The target was 3-aminobutyryl-CoA ammonia lyase, a bacterial enzyme.

Target sequence: MAPRRYQVTHRVRMGQSDAHYDGDLVDGARILALFGDVATDLLIQSDGDEGLFRAYASVEFLAPVRAGDFLEVEGEITRFGKSSREMRFEARKVIEAERGSDPPGRARVLKRPILVCRAVGTCVVLGGGKRSKSELCRKKY

Starting nanobody, numbered sequentially along the chain: DVQLVESGGGLVQPGGSLRLSCAASESISRFKFMAWYRQGPGEQRELVAVIFRSGGTYYADSVKGRFTISRDNAKNMVYLLMSNLRPEDTAVYYCNRKAKEPWGQGTQVTVSS

Modelled complex:
């Protein structure tokens, strides 16, 4: 009776290759790519399909992210339509690299994770696969 | 199109280990994710593990803590390291990048007591 909850979390380290600008700052577009991965994970769980990301309703970039930081990237399906899946996303910095450290490469675990990005978006599912086995006799003919 | 070839299966005793390999005909660094699935006799295919380009991973509850998915982009390989194998892990294992058709031949893992 209660709807099944679909939630996933990815832990990702930002490497120097993720820094887009001169220096170590990570582009907001990279964070949205991480949300895309979480969305695909959710769609595989809920629908067994990679689906397509349709649109964001909102995106808020709330704090900077730099190479060496670790993010926890969370997503959840909040609404099921016929072919659409509305999702909420949050990315939090959980480990912060220490800039200018000696030796280099020092980082600290944050006592309180920092929300760096929040978004709401919608994906669509293309269908297919073996899910047609179960009760789909009623659907196709 | 992209060919995925599974290997590394075999017969193993309970508690044993195996490493499955998935060789891709194209660069795997372009794929958003790679996944392992398995299908036991008379059962539906089930998701086992996923690795994303970003480094995120997912494991089914039945294998969490025992299986490890990994990739080597330079070799175009995805691996599934299976430890502490149980009879219920007996299945044909498939790697996949679309979460759907097409499926390869798979590789048989048999855990017999």
């Amino acid at each position: 009776m209660a709807p099944r909850r679909y939630q996933v979390t990815h832990r990702v380290r930002m490497g120097q290759s993720d820094a887009h600008y001169d220096g170590d700052l990570v582009d907001g577009a990279r964070i949205l790519a991480l949300f895309g991965d979480v969305a695909t994970d959710l769609l595989i769980q809920s629908d067994g399909d990679e689906g397509l990301f349709r649109a964001y309703a909102s995106v808020e970039f709330l704090a900077p992210v730099r190479a060496g930081d670790f993010l926890e990237v969370e997503g959840e399906i909040t609404r099921f339509g016929k072919s659409s899946r509305e999702m909420r996303f949050e990315a939090r910095k959980v480990i912060e690299a220490e800039r200018g450290s000696d030796p280099p490469g020092r980082a600290r675990v944050l006592k309180r994770p920092i929300l760096v990005c929040r978004a709401v978006g919608t994906c669509v599912v293309l269908g297919g696969g073996k899910r047609s086995k179960s009760e789909l006799c009623r659907k196709k003919y | 199109d992209v060919q995925l070839v599974e290997s590394g299966g075999g017969l193993v005793q309970p508690g044993g280990s195996l490493r499955l390999s998935c060789a891709a005909s194209e660069s795997i660094s372009r794929f958003k994710f790679m996944a392992w699935y398995r299908q036991g006799p008379g059962e539906q295919r089930e998701l086992v593990a996923v690795i994303f380009r970003s480094g995120g991973t997912y494991y089914a509850d039945s294998v969490k803590g025992r299986f490890t998915i990994s990739r080597d982009n330079a070799k175009n390989m995805v691996y599934l390291l299976m430890s502490n194998l149980r009879p219920e892990d007996t299945a044909v294992y498939y790697c996949n990048r679309k979460a759907k058709e097409p499926w390869g031949q798979g590789t048989q893992v048999t855990v017999s007591s």

The structures and effects described here were computed, so they are plausible predictions that no experiment has checked.

The first variant was Phe52Ile, in the binder's CDR2. Phe52 had rested against the target's His10, on a strand, and Asp37, Thr40 and Asp41, on a helix. Predicted affinity was lower than for the starting design, which remained the baseline. The variant had no reliable placement on the target, perhaps because a short, branched side chain could not span both elements as the ring had.

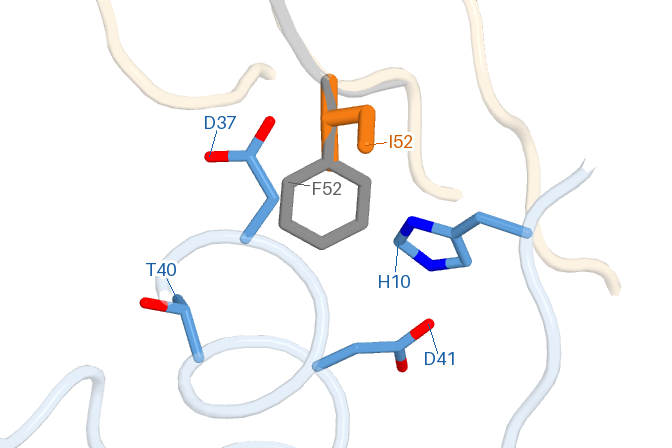
Phe52Ile overlaid on the earlier pose near His10, Asp37, Thr40 and Asp41, with the old side chain gray, the new one orange and target residues blue. The close-ups each come from a single predicted structure, whose polar contacts are dashed; some don't hold up in repeat predictions, and the text doesn't count them.

Next, Arg53Asn in CDR2 was paired with Lys98Glu in CDR3. Arg53 had grazed the target's Asp37, and Lys98 its loop residue Glu50. The pair brought a predicted loss, and the binding geometry became uncertain. Both substitutions removed a positive charge near an acid, and Glu98 may have added repulsion, but their effects could not be separated.

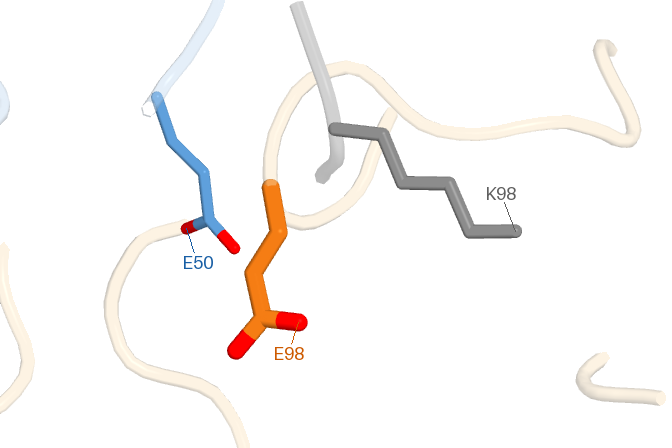
Lys98Glu beside the target's Glu50.

Lys98Asn then changed only the lysine at the edge of Glu50. The calculation disfavored it and settled on no dependable pose. Even a light contact may have mattered here, since opposite charges attract without close packing.

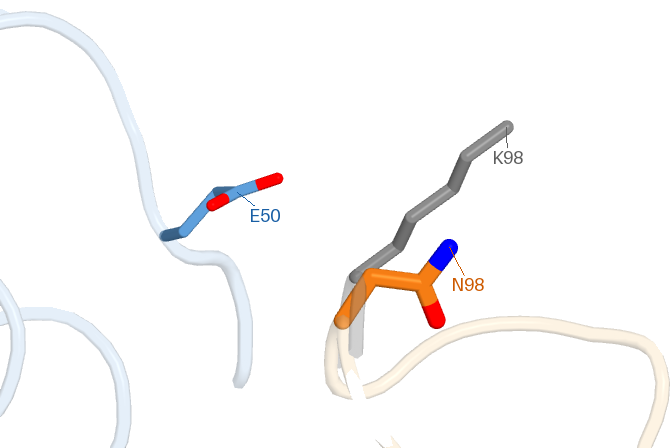
Lys98Asn with the target's Glu50.

Phe52Arg put a positive charge in place of the ring lying on His10, Asp37, Thr40 and Asp41. Predicted binding was weaker. No convincing complex emerged, suggesting that a chance to pair with the aspartates did not make up for the lost phenyl ring.

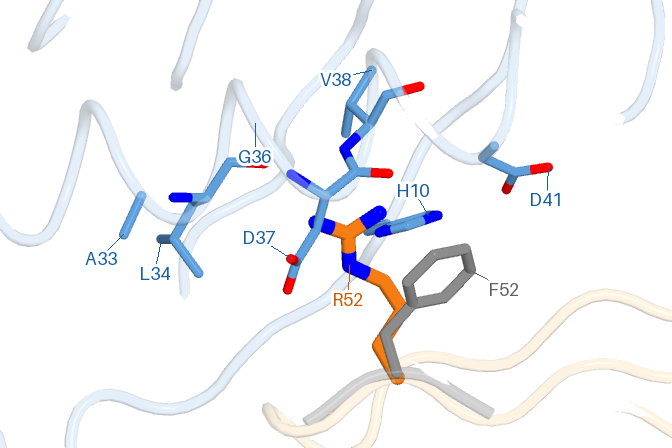
Phe52Arg overlaid on the earlier pose, near the target's His10, Asp37 and Asp41.

Phe52Tyr kept the ring against those same target residues and added a hydroxyl. This variant underperformed in silico and could not be placed with confidence. Aromatic character alone was apparently insufficient; the hydroxyl may have lacked room or a suitable partner.

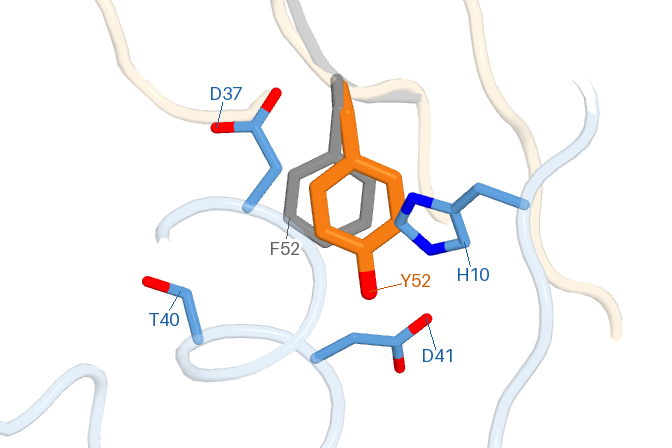
Phe52Tyr superimposed on the earlier pose, with the target's His10, Asp37, Thr40 and Asp41.

Phe52Asn offered a small amide where the ring had bridged His10 and the target helix. The result was a predicted loss, with no trustworthy pose. Asparagine could form hydrogen bonds, but it probably covered too little of this surface.

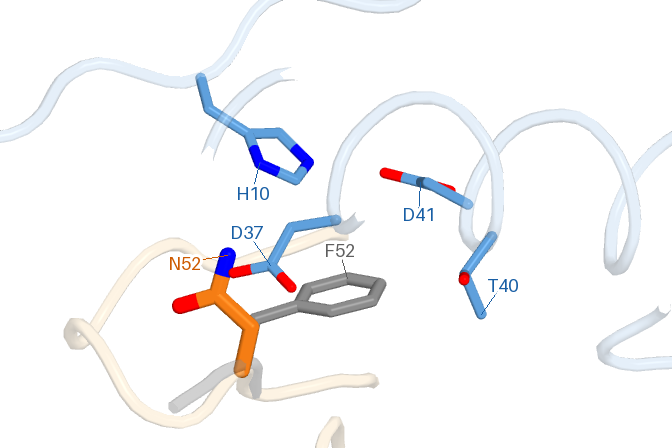
Phe52Asn laid onto the earlier pose, beside the target's His10, Asp37, Thr40 and Asp41.

Lys98His replaced the binder lysine that brushed Glu50 with an imidazole. Predicted affinity fell, and the nanobody's position was left unresolved. Histidine is shorter and mostly uncharged at neutral pH, so, like asparagine, it would have offered the glutamate little attraction.

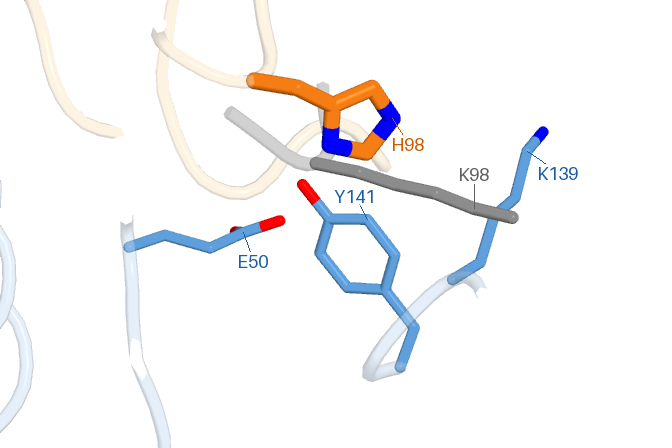
Lys98His with the target's Glu50, Lys139 and Tyr141.

Phe52Lys exchanged the ring on His10, Asp37, Thr40 and Asp41 for a flexible, charged chain. It too was disfavored by the calculation and lacked a credible pose. Taken together, the substitutions here suggested that the site suited a flat, nonpolar side chain of phenylalanine's size, despite the surrounding acids.

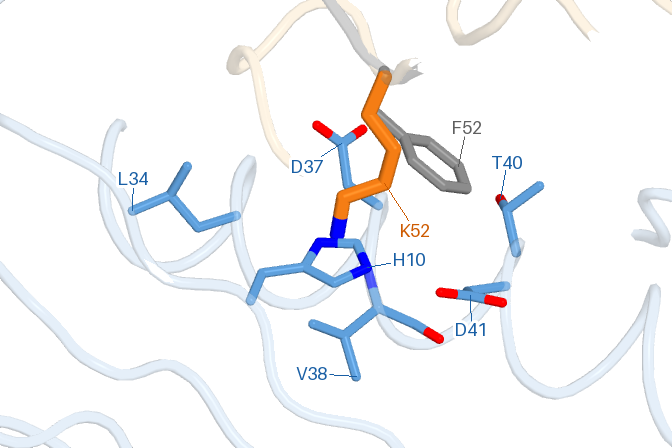
Phe52Lys overlaid on the earlier pose, near the target's His10, Asp37, Thr40 and Asp41.

In CDR1, Phe33Leu altered a residue that had packed against the target's Thr40, Ile44 and Glu50. The variant was predicted to bind more weakly, and its placement was unreliable. Leucine kept the hydrophobic character but may have been too small to cover this patch.

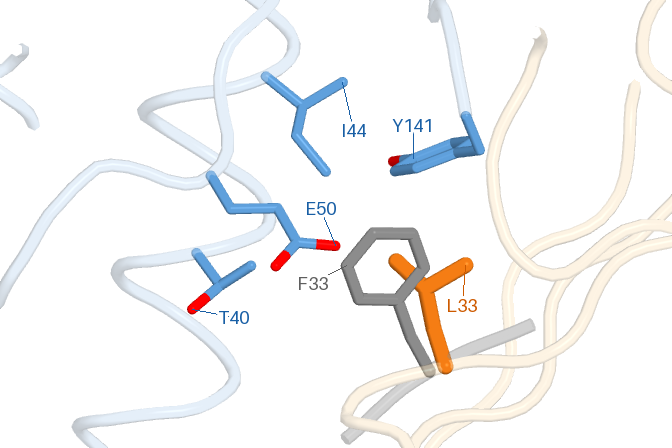
Phe33Leu with the target's Thr40, Ile44, Glu50 and Tyr141.

Thr57Gly removed a CDR2 side chain at a position only marginally in contact with the target's His10. Predicted affinity was higher, and this variant became the baseline. The pose shifted, leaving Gly57 lightly touching His10 and Asp41. Such slight contacts did not explain the gain, although glycine's small size and flexibility may have let the loop settle differently.

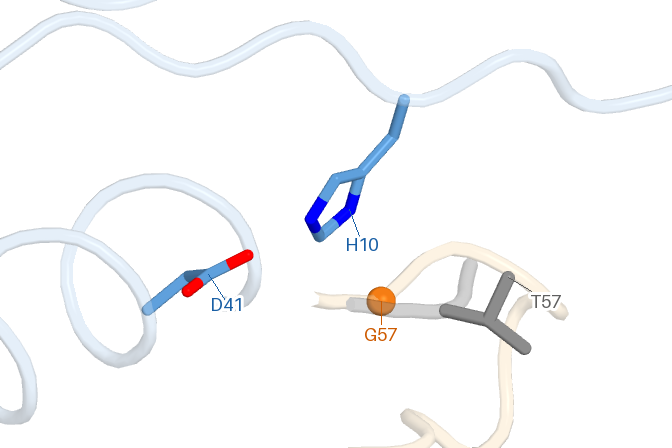
Thr57Gly near the target's His10 and Asp41.

On that baseline, Gly56Thr added a side chain to the neighboring position, which had also just grazed His10. The predicted loss was large, so Gly56 stayed. No reliable pose was found; in this arrangement, the loop may have had trouble accommodating a branched residue.

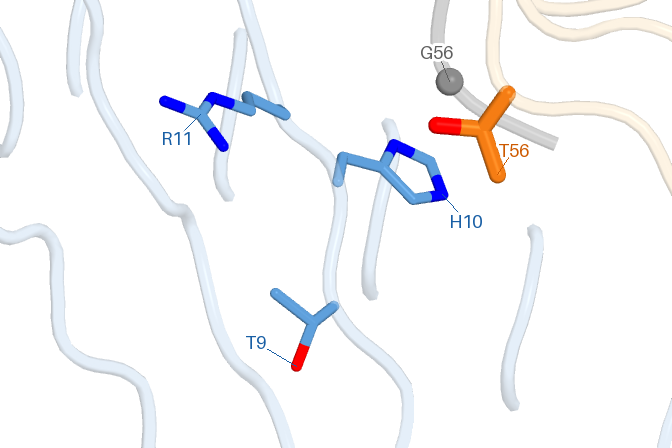
Gly56Thr beside the target's Thr9, His10 and Arg11.

Lys98Arg and Ala99Met came together in CDR3, where Lys98 had only skimmed the target's Glu50 and Ala99 its Gly48. The pair outperformed the baseline in silico, and both substitutions were carried forward. The nanobody adopted a different pose, with Arg98 packing against Glu50 and forming a salt bridge to it. Met99 lay across Ile44, Gly48, Asp49 and Glu50, and made a backbone hydrogen bond to Glu50. Retaining the positive charge while adding a long nonpolar chain probably suited this helix and loop, though neither substitution was tested alone.

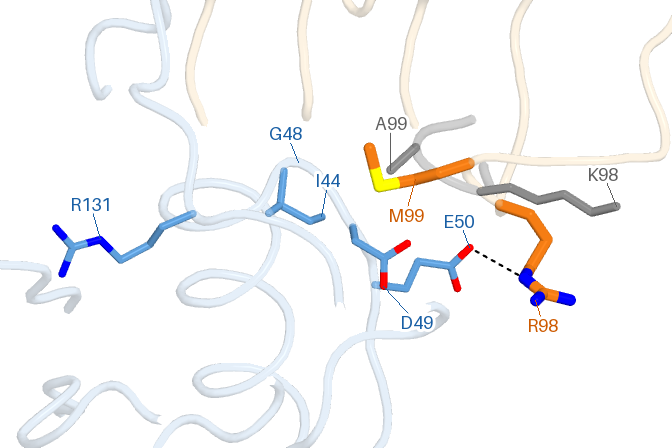
Lys98Arg and Ala99Met with the target's Ile44, Gly48, Asp49 and Glu50.

Ser54Asn in CDR2 was then combined with Met99Tyr. In the new baseline, Ser54 touched and hydrogen-bonded to the target's His10, while Met99 covered Ile44 and the loop from Gly48 to Glu50. Predicted binding was much weaker, and neither substitution was kept. The complex lost its well-defined pose. Asparagine might have disturbed the His10 bond, or the rigid tyrosine might have fitted poorly where methionine could bend.

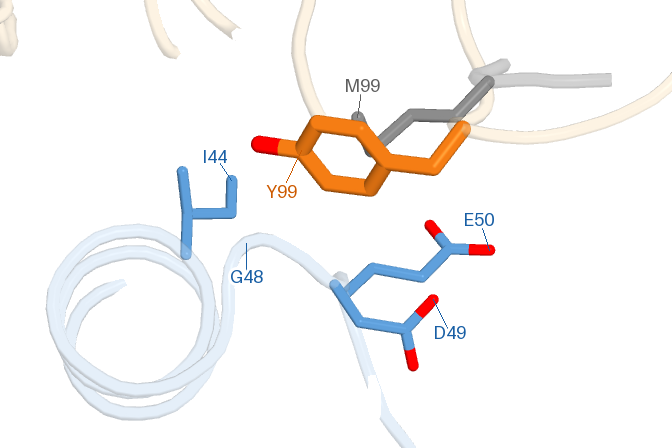
Met99Tyr with the target's Ile44, Gly48, Asp49 and Glu50.

Gly56Thr was tried again, now on the baseline carrying Arg98 and Met99, where Gly56 made only a glancing contact with the target's Tyr141. This time there was a predicted gain, and the variant became the baseline. Thr56 packed against His10. Elsewhere, binder Lys32 gained contact with target Asp37, and binder Tyr58 gained packing and a hydrogen bond with Asp41. Tyr58 gave up its contact with Ile44, as did binder Asp61 with target Glu135. The same substitution had thus produced opposite outcomes, probably because the intervening change of pose had made room for threonine beside His10.

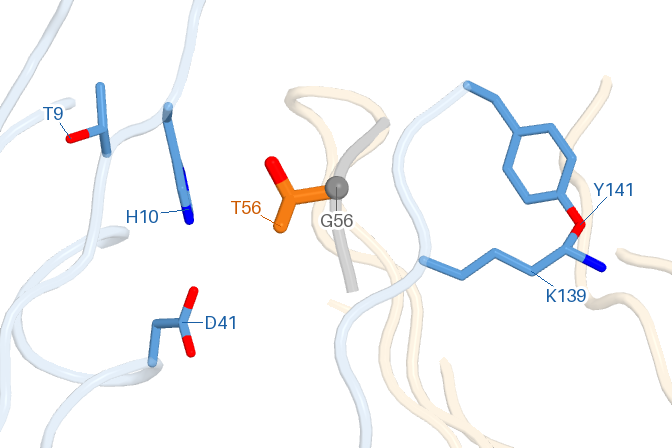
Gly56Thr with the target's Thr9, His10, Asp41, Lys139 and Tyr141.

Arg53Ile replaced a CDR2 arginine that by now packed against the target's Asp37 and formed a salt bridge with it, while also lying near the like-charged Arg30. Predicted affinity dropped sharply, and Arg53 was retained. The variant had no dependable pose. Losing the Asp37 pairing probably cost more than any relief from repulsion by Arg30.

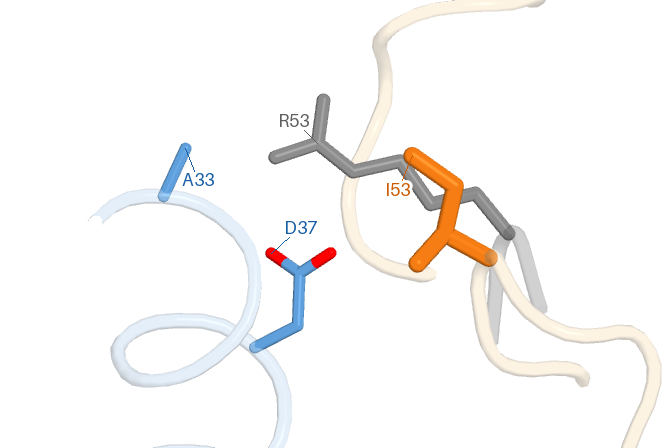
Arg53Ile overlaid on the earlier pose, near the target's Ala33 and Asp37.

The best design overall carried Gly56Thr, Thr57Gly, Lys98Arg and Ala99Met. Its predicted binding was far stronger than that of the starting nanobody, and its interface was modelled with confidence.

Final sequence: DVQLVESGGGLVQPGGSLRLSCAASESISRFKFMAWYRQGPGEQRELVAVIFRSGTGYYADSVKGRFTISRDNAKNMVYLLMSNLRPEDTAVYYCNRRMKEPWGQGTQVTVSS

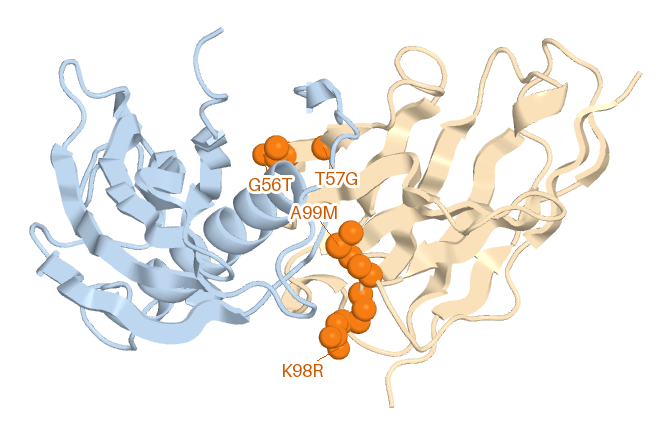
The final complex, with the target pale blue, the binder pale orange and the side chains that differ from the start as orange spheres.

For this target, the predictions favor a binder with nonpolar packing along the helix and positive charges facing its acidic residues. Phenylalanine was preferred at binder position 52, against His10, Thr40 and Asp41, and at 33, against Thr40 and Ile44. Arginines at 53 and 98 paired with Asp37 and Glu50, while a flexible methionine at 99, introduced together with Arg98, covered Ile44 and the adjoining loop.

The favored CDR2 also placed small polar residues, Ser54 and Thr56, against the target's His10. Binder Gly57 and Tyr59 made backbone-to-backbone hydrogen bonds with target Lys139 and Cys137, and binder Tyr58 and Lys32 hydrogen-bonded to target Asp41 and Thr40. Of these positions, 32, 58 and 59 were never varied, so their side-chain preferences remained untested.

The calculations argue against replacing Phe52, even with tyrosine, against shrinking Phe33, against removing the positive charge at 53 or 98, and against combining Asn54 with Tyr99. They favor threonine at 56 only in the pose reached with Arg98 and Met99, so a substitution disfavored in one arrangement may deserve another test once the binder has moved.